# Minibinder variants against an SCP2 domain protein

The target is an SCP2 domain-containing protein from the Bacteroidota/Chlorobiota group, and the sequence used may be one domain of it. Its site combines methionine-rich helices with an exposed strand edge and neighbouring loops.

Target sequence: MPRYASIDDVIASYPERFQPEKAQGVNDTVYMNLTGDSARDVVLHVNDGTLDIKQGETPEDATLTLTADADDWLKIENGELNPMMAMMSGKAKMRGSMPFAMKFMGMFGFSG

Starting minibinder, 79 residues: MKVRVRFLYRDGPYTFDVEVEIDLDKPVAEAARDIRASAGFVFRMIDSGPTLARARKREYKREVSRALGEVYEELLRLS

Structure prediction before any mutation:
Amino acid sequence: MPRYASIDDVIASYPERFQPEKAQGVNDTVYMNLTGDSARDVVLHVNDGTLDIKQGETPEDATLTLTADADDWLKIENGELNPMMAMMSGKAKMRGSMPFAMKFMGMFGFSG
Amino acid sequence: MKVRVRFLYRDGPYTFDVEVEIDLDKPVAEAARDIRASAGFVFRMIDSGPTLARARKREYKREVSRALGEVYEELLRLS
């Protein structure tokens, strides 16, 4: 049985997975533009060890913007797809600070 | 001053579309590390391409090195 049944379950998991100790001094925004049949616009605001998640916003000036198919993202979170391959599998794109992208993955237990 | 450089490559059915942003107002040593880390990230994405020939991967990496090298030169000029 996969860990998450839907993209909504994945999004709901982020607050409990967030590691505040790895986000000290971080004041940055991630925009996740998840596309396809399960499309969602998710914004993560990380500020000095706190996490705030909004949906339905499309910020222009996020530190990191990720565009990817929502079903692919669900497979990543369930361990069924390599994150780099998911980024490449269907018109995915990434914009912003690459050093921050690596920090961001560490805040949620991705030790890739 | 923030500089943005877009790297757009296609590998068969896959698309690499990465726009790197470098903040040149940082201390020069920090900005230089950011440039190097960004190049490494994009190189890893190119290398992950499942269908690109080795020669094509080298060509894309040279383009990344050239573009980010220009950013590094600008960093030195401003510092």
């Amino acid at each position: 049985m996969p860990r998450y049944a839907s993209i909504d379950d994945v999004i709901a998991s982020y607050p409990e997975r967030f590691q505040p100790e790895k986000a000290q001094g971080v004041n940055d925004t991630v925009y996740m533009n998840l596309t396809g049949d399960s499309a969602r616009d998710v914004v993560l605001h990380v500020n000095d060890g706190t996490l705030d998640i909004k949906q339905g916003e499309t910020p222009e000036d996020a530190t990191l913007t990720l565009t990817a198919d929502a079903d692919d993202w669900l497979k990543i979170e369930n361990g069924e797809l390599n994150p780099m391959m998911a980024m490449m599998s269907g018109k995915a794109k990434m914009r912003g600070s690459m050093p921050f992208a690596m920090k961001f993955m560490g805040m949620f237990g991705f030790s890739g | 001053m923030k500089v943005r450089v877009r790297f757009l490559y296609r590998d068969g059915p896959y698309t690499f579309d990465v726009e790197v942003e470098i903040d040149l107002d940082k201390p020069v040593a920090e900005a230089a590390r950011d440039i190097r880390a960004s190049a490494g990230f994009v190189f890893r994405m190119i290398d992950s391409g499942p269908t690109l020939a080795r020669a094509r991967k080298r060509e894309y990496k040279r383009e990344v090195s050239r573009a980010l090298g220009e950013v590094y030169e600008e960093l030195l000029r401003l510092s």

All structures and outcomes here are model predictions, and none is an experimental measurement.

The binder's second strand initially pairs with target Met94 and Gly96, while its first helix lies against target Met84, Met88, Met98 and Pro99. Each mutant is made from, and compared with, the current lead, meaning the best design so far.

## The strand pairing and the adjacent helix

A32R leaves computed binding about where it was. Neither alanine nor arginine at this first-helix position keeps a lasting contact with the target. Binder Arg4 comes near the like-charged target Arg95, at no apparent cost.

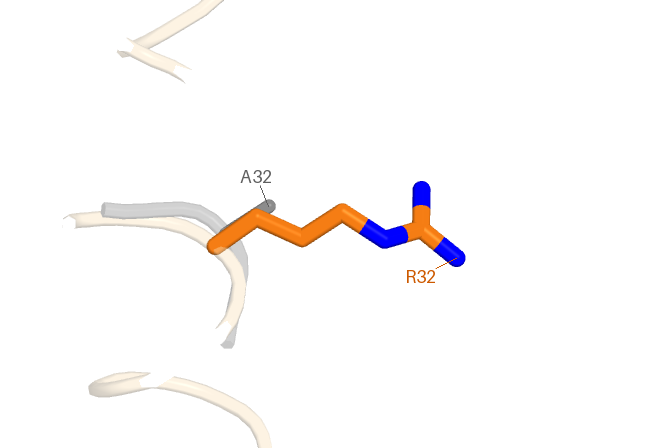
A32R, with no target residue near enough to draw; close-ups show old side chains in gray, new ones in orange and target residues in blue. Dashes in these pictures mark polar contacts in a single prediction; only those that persist from model to model count as bonds in the text.

With D17T, computed binding goes down. Binder Asp17, on the second strand, rests against target Lys93, and the threonine mutant cannot be placed reliably. A negative charge may suit the neighbourhood of that lysine, although no salt bridge is modelled.

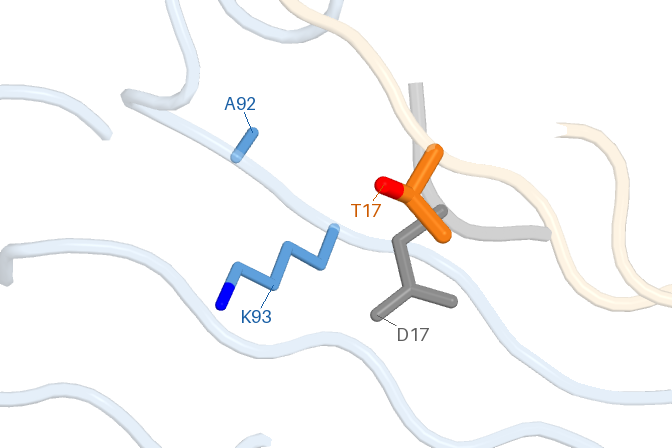
D17T, shown with target Ala92 and Lys93.

V18L/E19P lowers computed binding. In the lead's strand, Val18 touches target Met98, while Glu19 makes backbone hydrogen bonds to target Met94 and Gly96 and a salt bridge to Arg95. The mutant's placement is uncertain. Proline lacks the amide hydrogen used in strand pairing, which is a plausible cause, but the leucine may also contribute.

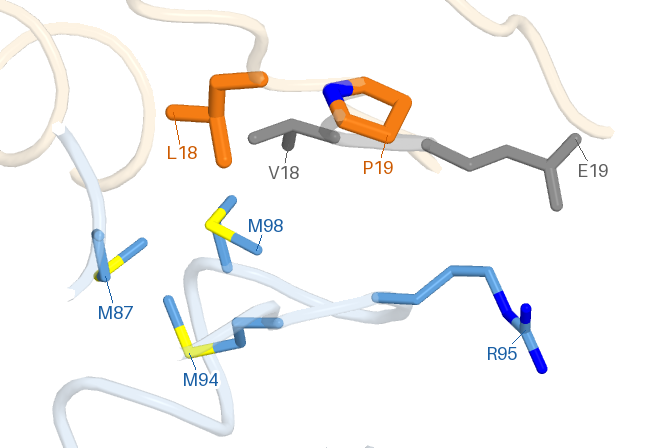
V18L/E19P beside target Met87, Met94, Arg95 and Met98.

Computed binding falls steeply for E19W/P50I, and no dependable complex emerges. Tryptophan cannot replace the salt bridge from binder Glu19 to target Arg95, while isoleucine replaces a loop proline that only grazes target Met85. Their effects cannot be separated here.

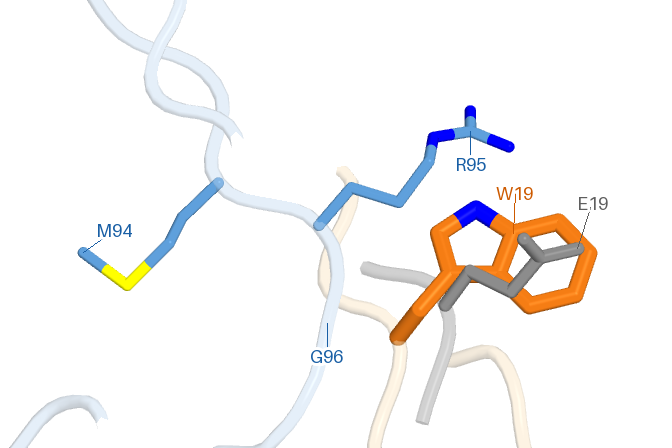
E19W with target Met94, Arg95 and Gly96.

S38I sends computed binding sharply down. Binder Ser38 sits in the helix against target Met98, and the isoleucine mutant has no trustworthy docked arrangement. Although methionine is a natural partner for a hydrophobic residue, there may be too little room for a branched one.

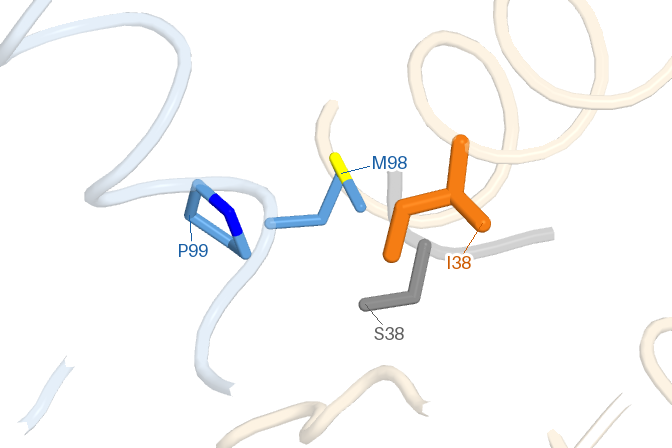
S38I near target Met98 and Pro99.

For D34L, computed binding drops. Binder Asp34, one helical turn earlier, leans on target Pro99. Where the leucine mutant would sit is unresolved, so either the lost charge or the added hydrophobic bulk could be responsible. The starting design remains the current lead.

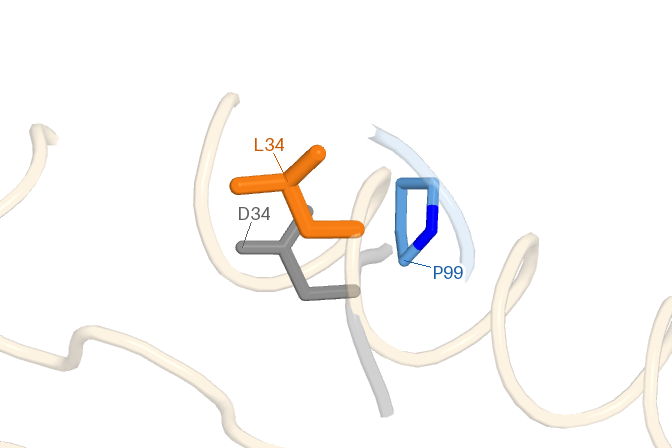
D34L next to target Pro99.

## Around target Met88 and Pro99

T15K raises computed binding and becomes the current lead. Binder Thr15, early in the second strand, only brushes target Met87 and Met88, whereas Lys15 forms backbone hydrogen bonds with Met88 and Gly90. Binder Ser48 also gains contact with target Met84. Because the new bonds are between backbones, lysine may help through the strand's local shape more than through its charge.

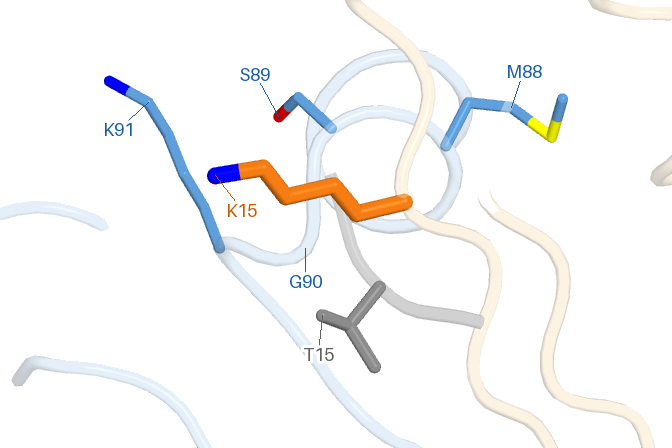
T15K with target Met88, Ser89, Gly90 and Lys91.

Computed binding goes up with A37L, which is carried forward alongside T15K. In the binder helix, Ala37 scarcely reaches target Pro99 and Met102, while Leu37 settles against Pro99. The longer nonpolar side chain probably covers proline surface that alanine leaves open.

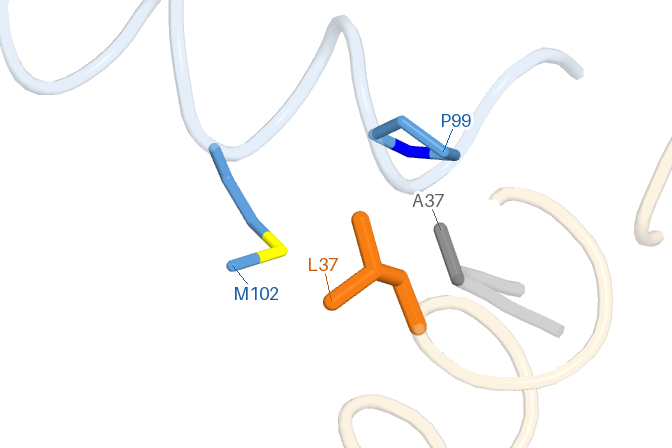
A37L beside target Pro99 and Met102.

Y14N makes little difference to computed binding and is not kept. Tyrosine and asparagine at this binder strand position both meet target Met88, suggesting that the contact needs no aromatic ring.

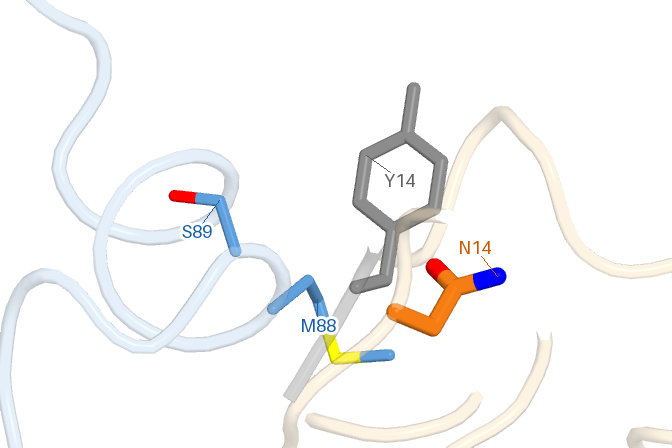
Y14N near target Met88 and Ser89.

## The methionine patch and the strand beside it

With F41L/R44N in the helix, computed binding declines. Binder Phe41 reaches target Met84, Met94, Met98, Met102 and Met105, but leucine retains only Met98 and Met102. Asn44 loses Arg44's faint contact with target Met102, and binder Met45 picks up Met94. Flexible methionines fit well around aromatic rings, so losing the ring is the likelier cause, though the pair does not isolate it.

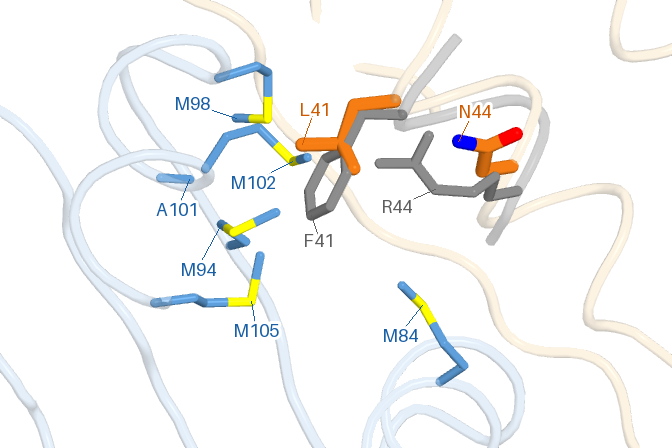
F41L/R44N among target Met84, Met94, Met98, Ala101, Met102 and Met105.

F16L/E21Q lifts computed binding by a large margin, and both strand mutations join the current lead. Binder Leu16 contacts target Met87 as well as the Met88 that phenylalanine touched. Gln21 keeps glutamate's packing and backbone hydrogen bonding with target Gly96, without the negative charge.

Elsewhere, binder Val18 gains target Met87 and Met94, and Phe41 gains Ala101, while binder Val20 leaves Met98 and Met45 leaves Met84. The smaller leucine may let the strand seat more closely, but neither mutation can be credited alone.

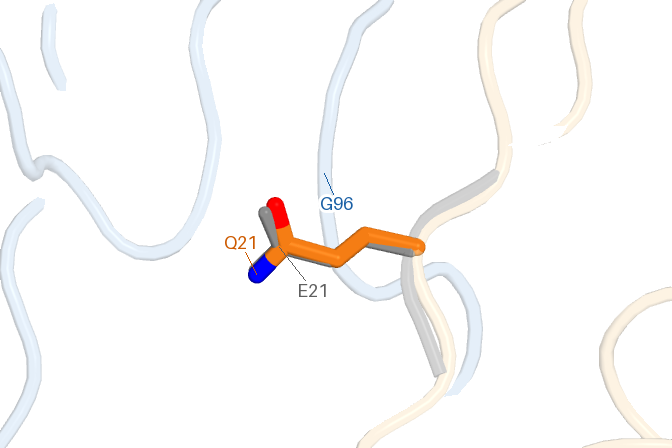
E21Q next to target Gly96.

Computed binding holds steady with R44A, and the lead is unchanged. Arginine and alanine at this helix position both merely skim target Met84. That fits the idea that F41L accounts for the drop with F41L/R44N, although both the substitution and the lead differ here.

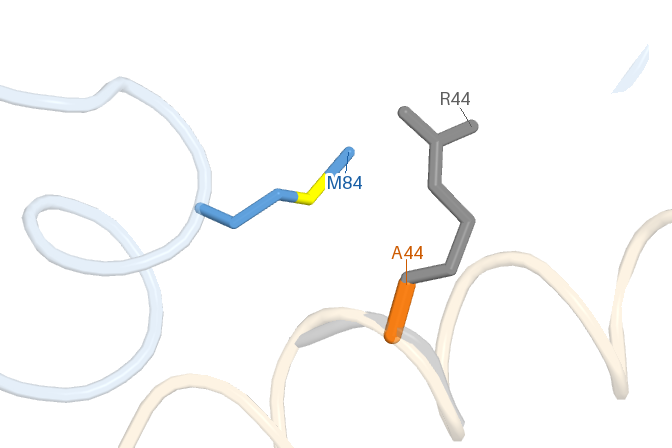
R44A with target Met84.

F41Y leaves computed binding essentially level, so phenylalanine stays. Both rings contact target Met84, Met94, Met98, Ala101 and Met102. The patch appears to accommodate the added hydroxyl without benefiting from it.

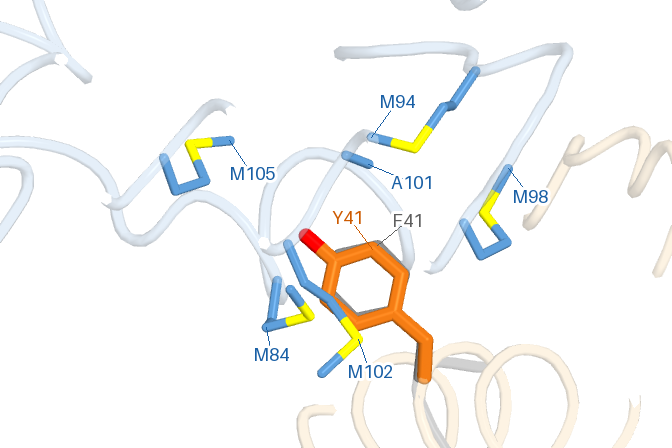
F41Y among target Met84, Met94, Met98, Ala101, Met102 and Met105.

M45Y brings a large fall in computed binding. Binder Met45, in the helix, touches target Met87, and tyrosine adds Met84. Binder Val20 and Leu37 also gain target Met98 and Met102, respectively. However, binder Lys15 loses its backbone bond to Gly90, Leu16 loses Met87 and Phe41 loses Ala101. The rigid ring may shift the binder out of a fit that flexible methionine allows.

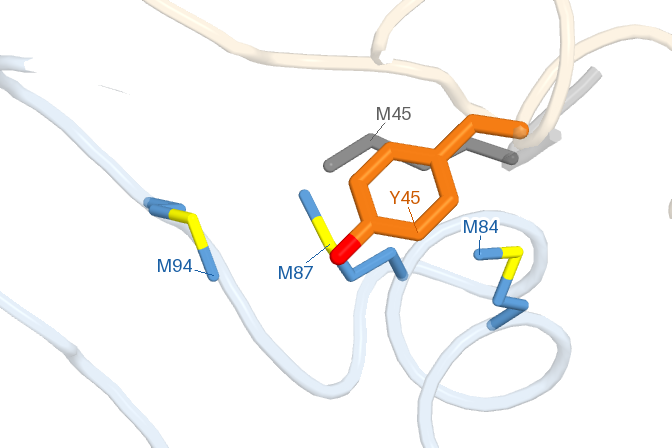
M45Y beside target Met84, Met87 and Met94.

Computed binding goes down with Q21Y/S48F. Binder Tyr21 keeps the backbone pairing with target Gly96 and adds contact with Arg95. In the helix, Ser48 lies against target Met84 and Met85 and hydrogen-bonds to their backbone; Phe48 touches Met84 and Met88 but lacks those bonds.

Binder Leu16 loses target Met87 and Met88, and Val18 loses Met87. New contacts, including a backbone bond from binder Asp17 to target Met94, do not appear to compensate. Replacing the small hydroxyl side chain may be the cause, but Q21Y cannot be excluded.

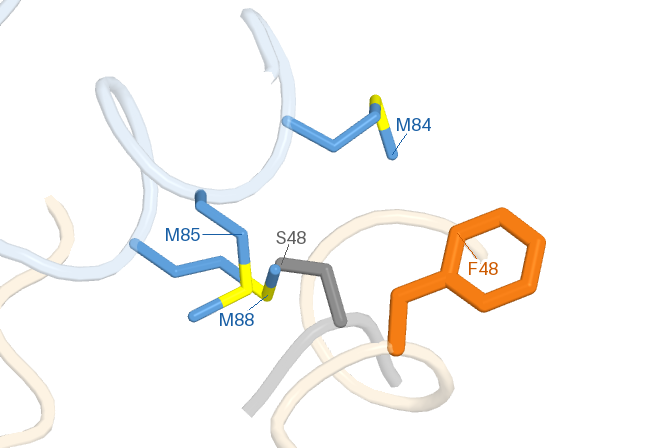
S48F with target Met84, Met85 and Met88.

F41Q drives computed binding far down. Of the ring's target partners, glutamine keeps only Met98 and Met102. Binder Leu16 and Val18 also lose their hold on target Met87, and Leu16 on Met88, despite new contacts from binder Lys15, Met45 and Ser48. Taken with the leucine and tyrosine mutants, this suggests that the patch favors a broad aromatic face and suits a polar amide poorly.

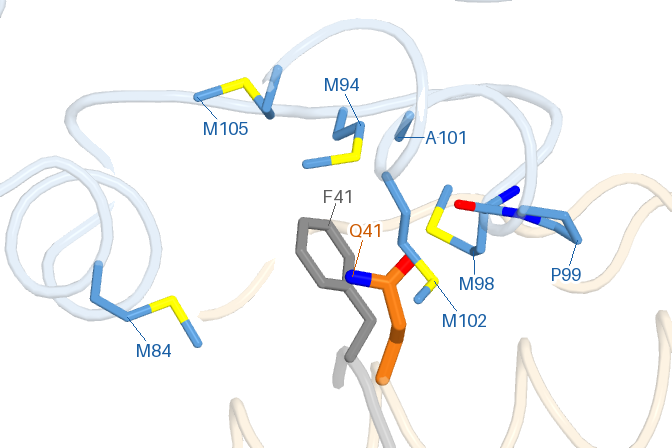
F41Q among target Met84, Met94, Met98, Pro99, Ala101, Met102 and Met105.

## Around target Met85 and Pro99

P50F produces no clear change in computed binding and is not carried forward. Proline and phenylalanine in this binder loop both rest on target Met85. This tolerance points toward E19W as the problem in E19W/P50I, though isoleucine is untested alone.

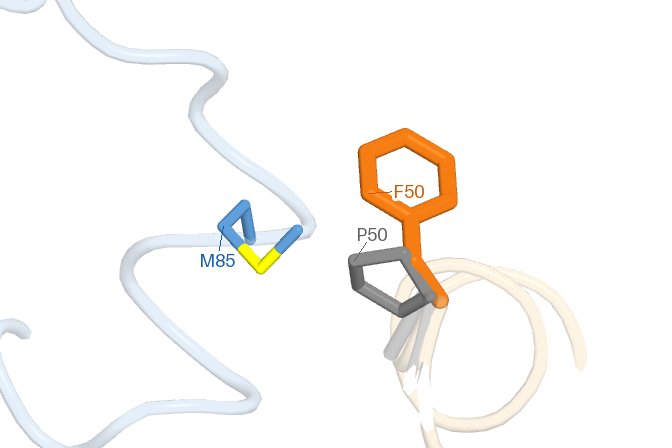
P50F next to target Met85.

Computed binding stays about the same with D34A, and the lead keeps Asp34. Aspartate lies against target Pro99, which alanine hardly reaches. The charge therefore seems dispensable, and the drop with D34L may reflect leucine's bulk, although that mutant comes from an earlier lead.

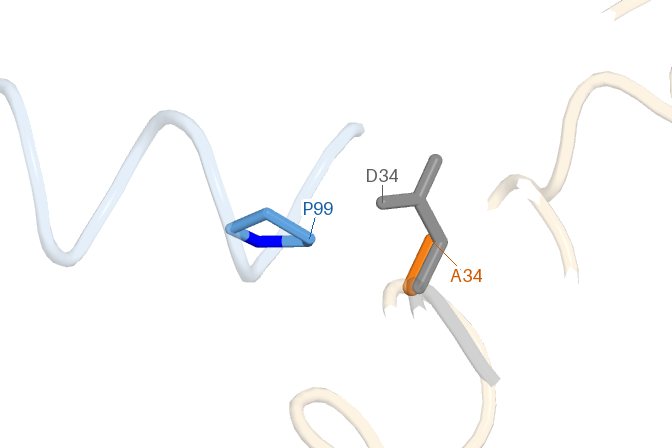
D34A beside target Pro99.

## The whole interface

The best design overall is T15K/F16L/E21Q/A37L. Its computed binding is far above that of the start, and its interface is predicted with confidence.

Final sequence: MKVRVRFLYRDGPYKLDVEVQIDLDKPVAEAARDIRLSAGFVFRMIDSGPTLARARKREYKREVSRALGEVYEELLRLS

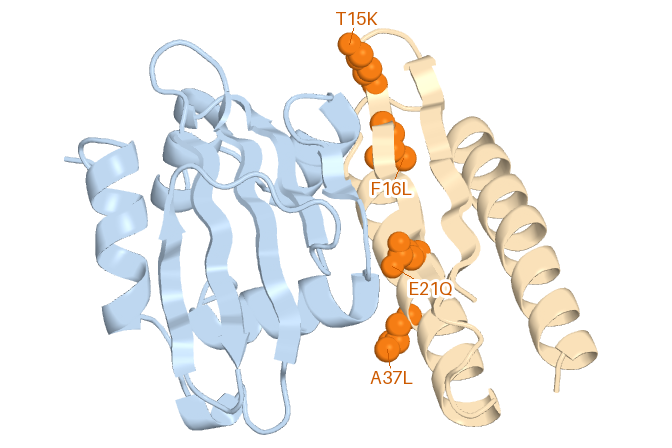
The final complex, with the target in pale blue, the binder in pale orange and side chains that differ from the start as orange spheres.

The predictions favor a binder strand that pairs with the target backbone: Lys15 with target Met88 and Gly90, Glu19 with Met94 and Gly96, and Gln21 with Gly96. Between these bonds, the aliphatic Leu16 and Val18 of the binder cover target methionines. Leu16 and Gln21 are supported only as a pair.

On the binder helix, the predictions favor phenylalanine or tyrosine at 41 in the methionine patch, and leucine at 37 against target Pro99. They also favor keeping small Ser38, flexible Met45 and hydrogen-bonding Ser48. Binder positions 14, 32, 44 and 50 tolerate the single substitutions tried.

For predicted binding, the changes to avoid are isoleucine at 38, tyrosine at 45 and glutamine at 41, followed by threonine at 17 and leucine at 34. Paired mutations argue less directly against proline or tryptophan at 19, leucine at 41 and phenylalanine at 48. Even on this methionine-rich surface, added hydrophobic bulk seems to help only where there is room for it.